# Mutating a minibinder against a DUF7793 domain-containing protein from a Flavobacteriales bacterium

Target sequence: MAPGETIEVRLAVLQLRADGIVEIRFKPGLTTDVAGVQEVVTARRRICGSGPRRVMVVLAPDVDFELGTTTTDTAPMVADRTVAEATVATTALNEKLARMYYDYIRHPFPTSVHTSEAEAVAWLLQQT

Starting binder sequence: SLEAFLERVARRQFIYSIRFLRSLLDKVKNEGITIEDAKKAVEGHPENLKEVFDLMVAEYEAAN

Predicted structure:
């Protein structure tokens, strides 16, 4: 995929940034379900192409997660396409939930949670 | 292995606990249960889950 290219699925817009980071920006007002997560995973693999990428997941402030999505183990499905993953959470609730998620669900790549996109990008660019 | 099984059980319990908290907040929003009574219902739960519920309540109160 060329930098600046986007893939839109029901739950999110994915973009390959000029710095090589794959941005996954979740849309507001939607409940994340299993089928929607599978679409995001498929699009994530496509936009990453042949190489692993640094990935930034941006949560909407009001994103509601269906419990089935947290039991769907997506990490193995994207491990061969991921250098590191950062989640941006702009609410205290989403920050707490994201930190608990990464504590409970082990990932075979480095993960982090940030409250700003700038901090997430900086952290990701240090990952090799 | 037993460790992998217990880890999966713990993750499942965490996930169901989050569902319980959201359902409880829905009852506050829609069924007239007070926030005080809802907080009493979570008193026996782990501290992390009580913190999550407090954050859910704070967002609800800020919106209303």
């Amino acid at each position: 995929m060329a930098p600046g290219e986007t893939i839109e699925v029901r739950l999110a817009v994915l973009q390959l940034r000029a710095d090589g980071i794959v941005e996954i920006r979740f849309k507001p007002g939607l409940t994340t379900d299993v089928a929607g997560v599978q679409e995001v995973v498929t699009a994530r693999r496509r936009i990453c192409g042949s190489g692993p990428r640094r990935v930034m997941v941006v949560l909407a402030p009001d994103v509601d997660f269906e419990l089935g999505t947290t039991t769907t183990d997506t990490a193995p499905m994207v491990a061969d396409r991921t250098v590191a993953e950062a989640t941006v959470a702009t609410t205290a609730l989403n920050e707490k939930l994201a930190r608990m998620y990464y504590d409970y669900i082990r990932h075979p790549f480095p993960t982090s949670v940030h409250t700003s996109e700038a901090e997430a990008v900086a952290w990701l660019l240090q990952q090799t | 292995s037993l460790e992998a099984f217990l880890e999966r059980v713990a993750r499942r319990q965490f996930i169901y606990s989050i569902r319980f908290l959201r359902s409880l907040l829905d009852k506050v929003k829609n069924e007239g249960i007070t926030i005080e009574d809802a907080k009493k219902a979570v008193e026996g739960h782990p501290e992390n889950l009580k913190e999550v519920f407090d954050l859910m309540v704070a967002e609800y109160e800020a919106a209303n």

All structures here were computed rather than measured, so every effect on binding should be read as a prediction.

## F14V+I15R

The starting binder served as the first template, the best design so far. In its first helix, F14 lay against target M100 and Y104, and I15 against target L67 and T70. There was reason to expect that F14V+I15R made binding much weaker. The mutant could not be placed reliably on the target and was discarded. Shrinking an aromatic side chain and bringing a charge to a largely nonpolar patch could each have been responsible.

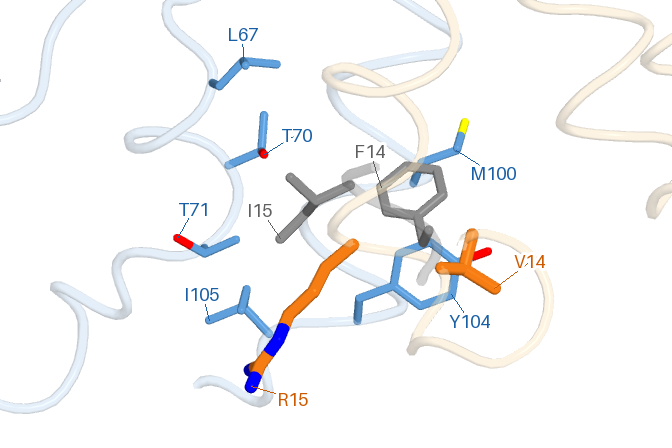
F14V+I15R is shown near target L67, T70, M100 and Y104, with old side chains in gray, new ones in orange and target residues in blue. Only one of the repeated predictions is pictured each time, with dashes for its possible hydrogen bonds; some don't hold up in repeat predictions, and the text doesn't count them.

## F14R+L49V

F14R again replaced the ring beside target M100 and Y104, while L49V shortened a second-helix residue that only grazed target M100. With these mutations, the binder was predicted to bind far worse, and the template stayed. Again no dependable binding arrangement emerged. The shared loss of F14 suggested that the starting arrangement relied on it, although neither mutant isolated that change.

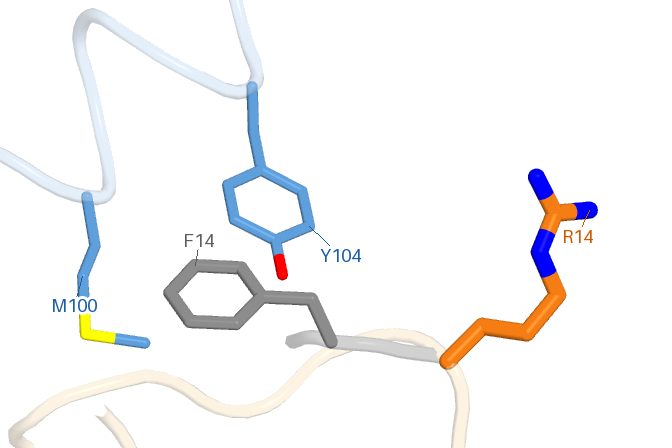
F14R is shown near target M100 and Y104, with the mutant overlaid on the template's pose.

## P46L+N48D

Binder P46 had no persistent contact, whereas N48 hydrogen-bonded to target K96 and touched M100. The prediction for P46L+N48D was better binding, and this mutant became the template.

L46 also stayed off the target, while D48 formed a salt bridge with target K96 and lay against K96 and M100. The whole binder shifted as well. R11 left target I105 for a salt bridge with D64, R12 reached the target's V63 backbone and L97, and F14 left target M100 and Y104. The new charge pair may have helped, but so might the repositioning or the removal of a proline from a helix.

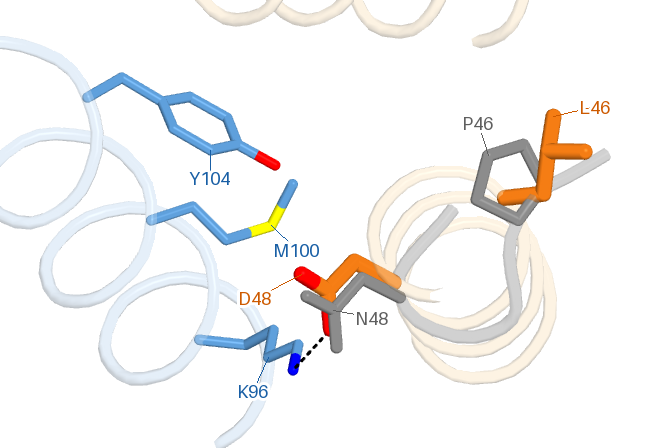
P46L+N48D is shown with target K96, M100 and Y104.

## E3K+R19L

Binder E3 made no regular contact, and R19 now rested against target Y101 and Y104. E3K+R19L was predicted to bind more tightly than the template and replaced it. K3 remained away from the interface, while L19 contacted target Y104 and I105. Leucine plausibly suited these aromatic and aliphatic neighbors better than a charged arginine, though an indirect contribution from E3K could not be excluded.

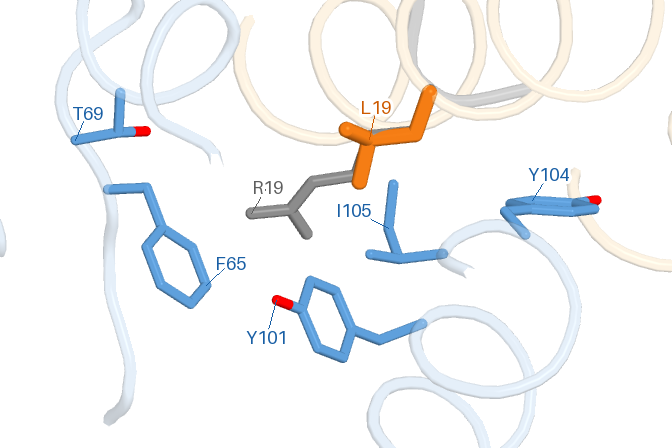
R19L is shown near target Y101, Y104 and I105.

## S23D+L25K

Binder S23 touched target Y104, and L25 had no stable contact. Predicted affinity for S23D+L25K was about the same, so the template was retained. D23 still touched Y104, K25 stayed clear, and binder K27 came near the like-charged target R106. With the existing contact preserved, the added charges apparently had little net effect.

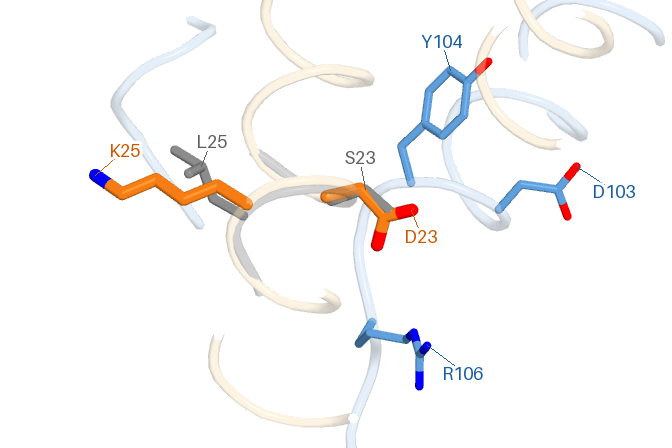
S23D+L25K is shown with target D103, Y104 and R106.

## E51Q+L55P

In the second helix, binder E51 formed a salt bridge with target K96, and L55 nestled against target A92, L93 and K96. E51Q+L55P was expected to weaken binding greatly and was dropped. The modelling gave no trustworthy complex. Proline lacks the backbone NH needed for helical hydrogen bonding and probably distorted this segment, while glutamine removed a charge that complemented K96.

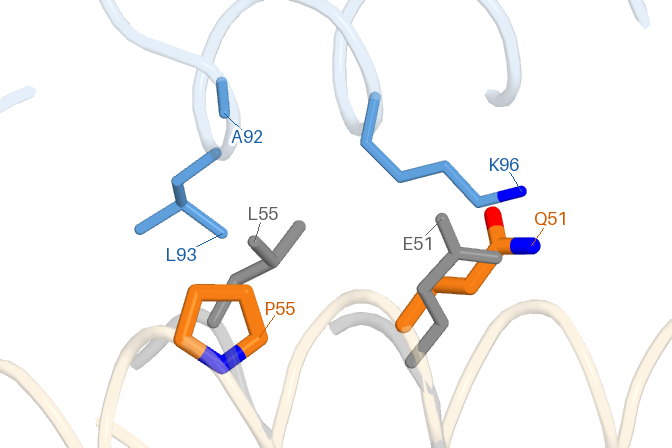
E51Q+L55P is shown near target A92, L93 and K96, with the mutant overlaid on the template's pose.

## R22K+E59G

Binder R22 hydrogen-bonded to the backbone of target T70 and formed a salt bridge with D73, while E59 touched target L93. With R22K+E59G, the binder was predicted to bind about equally well, and the template stood. K22 kept only the hydrogen bond, G59 lost its contact, and binder R8 gained a salt bridge with target D64. The lost interactions were probably either minor or offset by the new one.

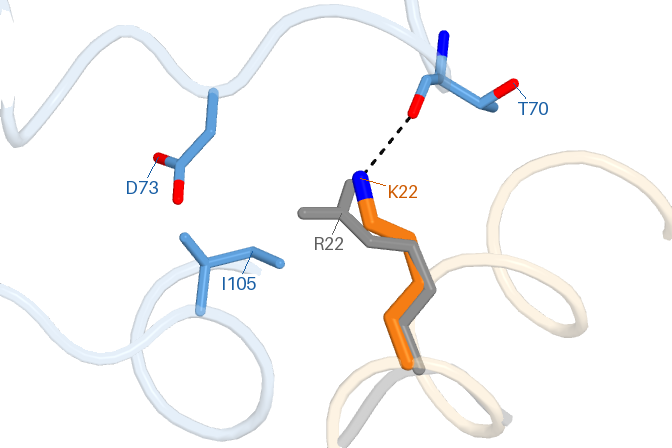
R22K is shown near target T70, D73 and I105.

## S23K+D48L

Binder S23 sat beside target Y104, and D48 paired with target K96 while touching M100. The computed verdict on S23K+D48L was far worse binding, and it was rejected. K23 kept the Y104 contact and gained a salt bridge with target D103, but L48 retained only M100. Depriving K96 of a polar partner was a plausible cause, although a penalty from K23 remained possible.

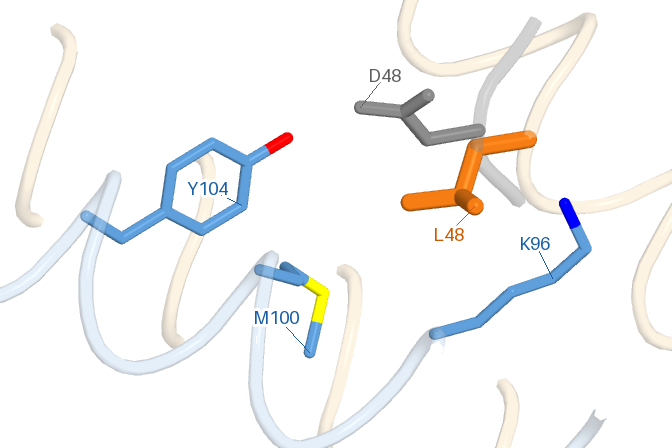
D48L is shown near target K96, M100 and Y104.

## R12I+F14I

Binder R12 hydrogen-bonded to the backbone of target V63 and touched L97. F14, since the shift, had rested on target L67. R12I+F14I was predicted to bind more tightly and became the template.

I12 kept the L97 contact without the hydrogen bond, I14 stayed against L67, and binder R22 lost its salt bridge with target D73. The contacts alone did not explain the gain, but compact aliphatic side chains may have fitted these target leucines better. Position 14 evidently needed no aromatic ring in the shifted arrangement.

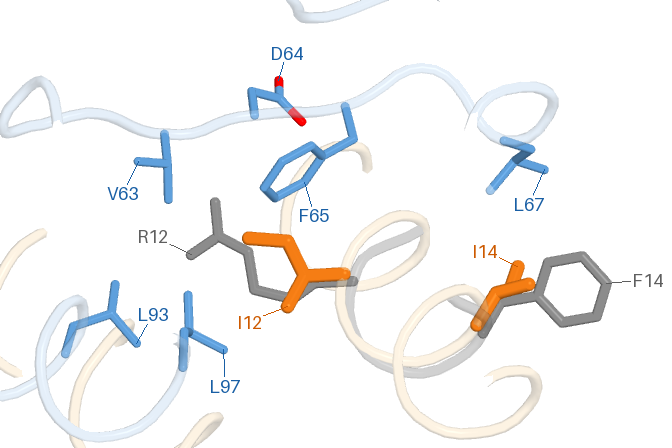
R12I+F14I is shown near target V63, L67 and L97.

## V28A+D48N

Binder V28 had no lasting contact, and D48 held its salt bridge with target K96. Predicted affinity for V28A+D48N showed no clear departure from the template, which was kept. A28 stayed off the target. N48 hydrogen-bonded to target K96 and Y104 and still touched M100, while binder L19 gained target Y101. Taken with D48L, this suggested that position 48 needed a polar partner for K96, but not necessarily a charge.

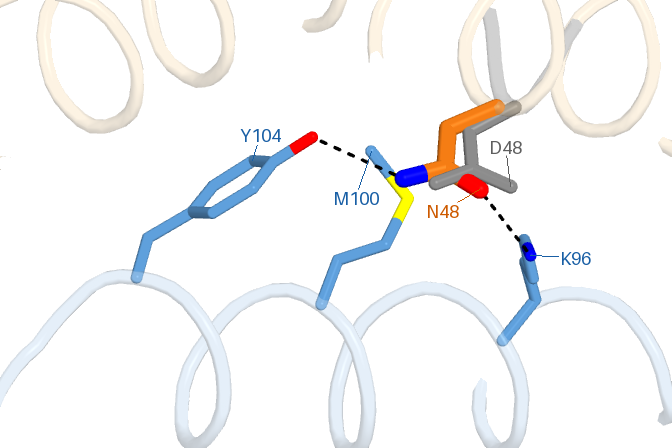
D48N is shown near target K96, M100 and Y104.

## R8V+R11L

Binder R8 hydrogen-bonded to the backbone of target V63 and touched D64, while R11 formed a salt bridge with D64 and lay against target L67. There was reason to expect weaker binding from R8V+R11L, so it was set aside. V8 lost contact, and L11 kept only L67. Binder I12 also left target L97, while L19 and R22 gained contacts farther along the helix. These gains apparently could not replace the polar attachment to the acidic target loop.

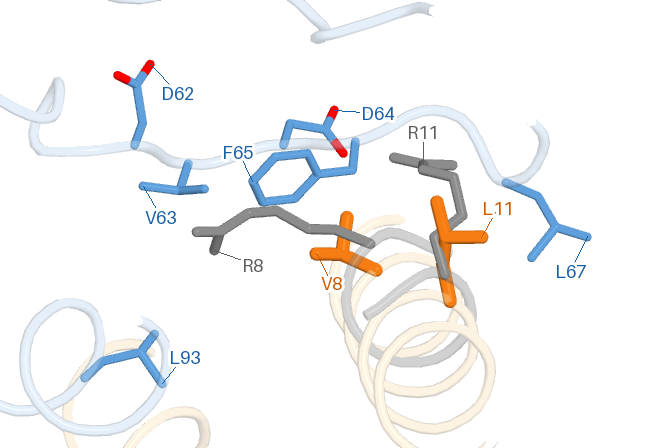
R8V+R11L is shown near target V63, D64 and L67.

## F20L+E59F

Binder F20 lay against target Y104, and E59 against target L93. With F20L+E59F, the binder was predicted to bind worse, leaving the template in place. Both new residues kept the same partners, but binder V52 lost target M100 and L19 gained target Y101. The contacts gave no clear explanation; leucine may have matched the tyrosine less well, or the bulk of F59 may have displaced the second helix.

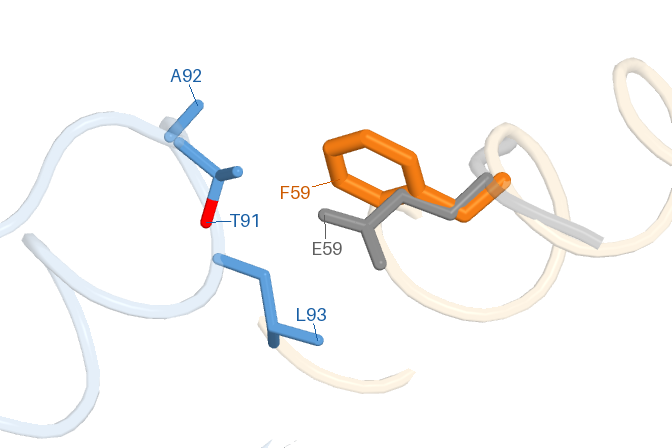
E59F is shown near target T91, A92 and L93.

## R8K+R11M

R8K+R11M replaced the same arginines that engaged target V63, D64 and L67. The prediction was worse binding, and the mutant was not kept. K8 preserved the V63 backbone hydrogen bond and M11 the L67 contact, but neither engaged D64. Binder I12 and I14 also lost target L97 and L67, respectively. Both mutants at these positions had given up D64, suggesting that it helped seat the first helix.

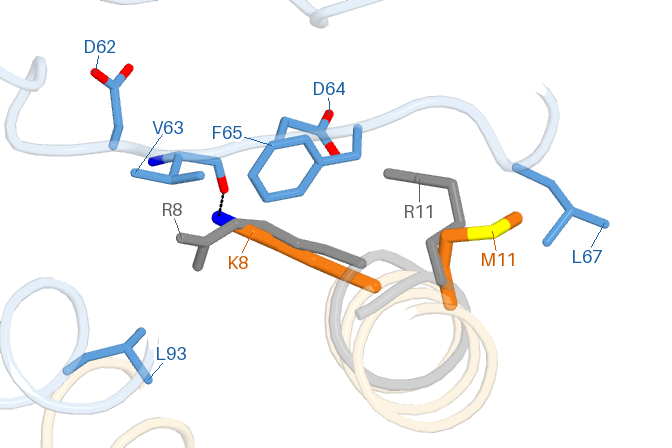
R8K+R11M is shown near target V63, D64 and L67.

## Y16M+D26E

Binder Y16 hydrogen-bonded to the backbone of target L97 and fitted among L97, M100, Y101 and Y104. D26 only brushed target R106. Y16M+D26E was predicted to bind on a par with the template, which remained. M16 lost the hydrogen bond and Y101 but kept the other neighbors, while E26 made no regular contact. Filling this site with nonpolar bulk seemed to matter more than the tyrosine hydroxyl.

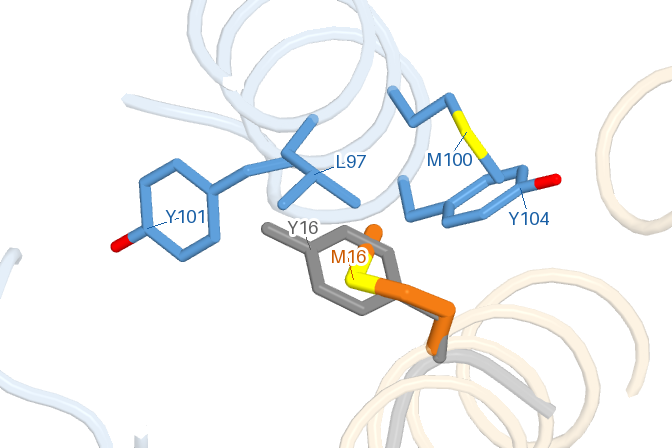
Y16M is shown among target L97, M100, Y101 and Y104.

## M56K+E59Y

Binder M56 and E59 both touched target L93. Predicted affinity fell sharply with M56K+E59Y, and it was discarded. Both replacements still touched L93, and Y59 added a hydrogen bond to the backbone of target A92. However, binder R8 lost its bond to target V63, L19 left target I105, and L55 left target K96. A charge beside L93, a bulky ring at 59, or both may have unsettled the fit.

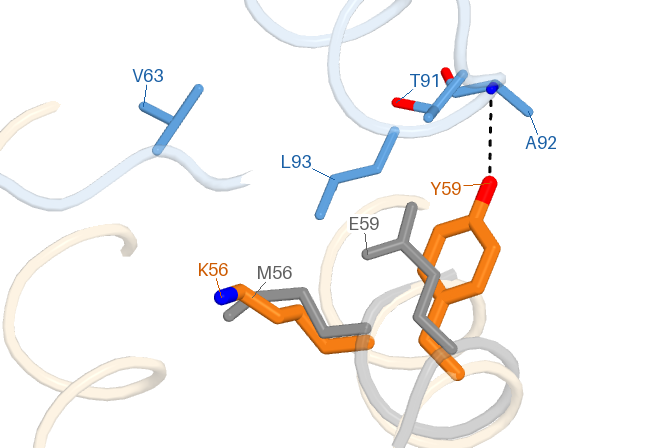
M56K+E59Y is shown near target T91, A92 and L93.

## F20Y+L55Q

Binder F20 contacted target Y104, and L55 spanned target A92, L93 and K96. F20Y+L55Q was expected to weaken binding and was not adopted. Y20 stayed against Y104 and binder L19 gained target Y101, but Q55 retained only L93. Polar glutamine probably covered this patch less well than leucine, though the added hydroxyl at 20 could also have contributed.

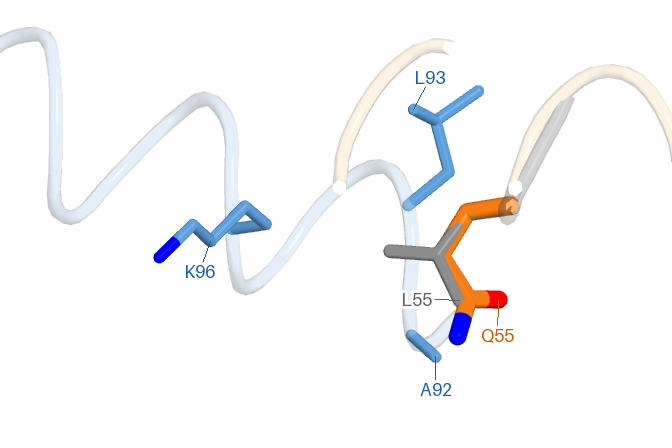
L55Q is shown near target A92, L93 and K96.

## H45V+M56V

Binder H45 lay against target Y104 and hydrogen-bonded to it, while M56 touched target L93. With H45V+M56V, the binder was predicted to bind worse, so the template was unchanged. V45 scarcely reached Y104, and V56 still touched L93. New interactions elsewhere, including a hydrogen bond from binder D48 to Y104, apparently did not compensate. Valine's shorter reach and modest helix propensity could have mattered at either position.

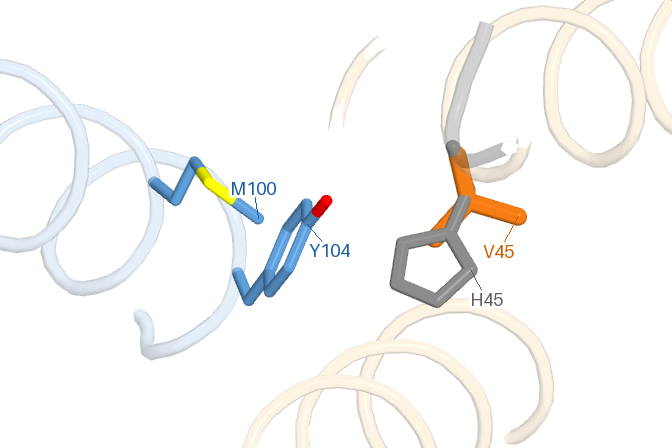
H45V is shown near target M100 and Y104.

## I12L+R22K

Binder I12 touched target L97, and R22 rested on target T70 and hydrogen-bonded to its backbone. The prediction for I12L+R22K was essentially no difference, and the template was kept. L12 contacted target F65 instead of L97, and K22 retained the hydrogen bond. Trading one nonpolar neighbor for another while preserving a hydrogen-bond donor probably conserved the important chemistry.

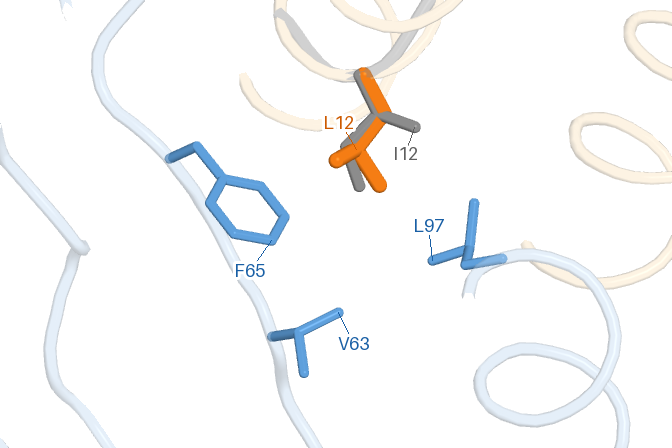
I12L is shown near target V63, F65 and L97.

## The best design and what the target favored

The best design carried E3K+R12I+F14I+R19L+P46L+N48D. It was predicted to bind far better than the starting binder, and its interface was modelled with confidence.

Final binder sequence: SLKAFLERVARIQIIYSILFLRSLLDKVKNEGITIEDAKKAVEGHLEDLKEVFDLMVAEYEAAN

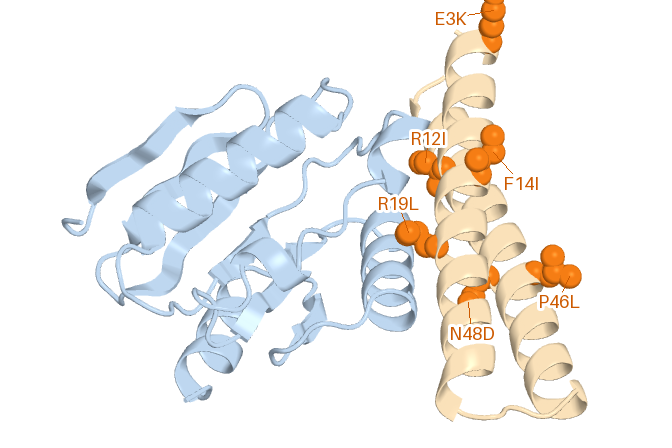
The final complex is shown with the target in pale blue, the binder in pale orange and the mutated side chains as orange spheres.

Because mutations came in pairs, preferences at single positions remained inferences. The predictions favored a nonpolar face on the first helix, with binder positions 12, 14 and 15 against target F65, L67 and L97, and positions 16, 19 and 20 around target Y104. Isoleucine or leucine suited 12, isoleucine suited 14, tyrosine or methionine suited 16, and leucine suited 19. On the second helix, they favored keeping V52, L55 and M56 over the target surface running from A92 to M100.

Polar interactions bordered this core. The predictions favored binder R8 and R11 at target V63 and D64, aspartate or asparagine at 48 along with E51 beside target K96, and H45 at target Y104. Either arginine or lysine at 22 served the backbone of target T70.

The changes to avoid, on these predictions, were those that abandoned target D64, put leucine at binder position 48, placed proline or polar residues at 55 and 56, or introduced charge into the nonpolar patch at 14 and 15. Replacing F20 and placing an aromatic ring at 59 were also suspect, since both appeared only in mutants predicted to bind less well.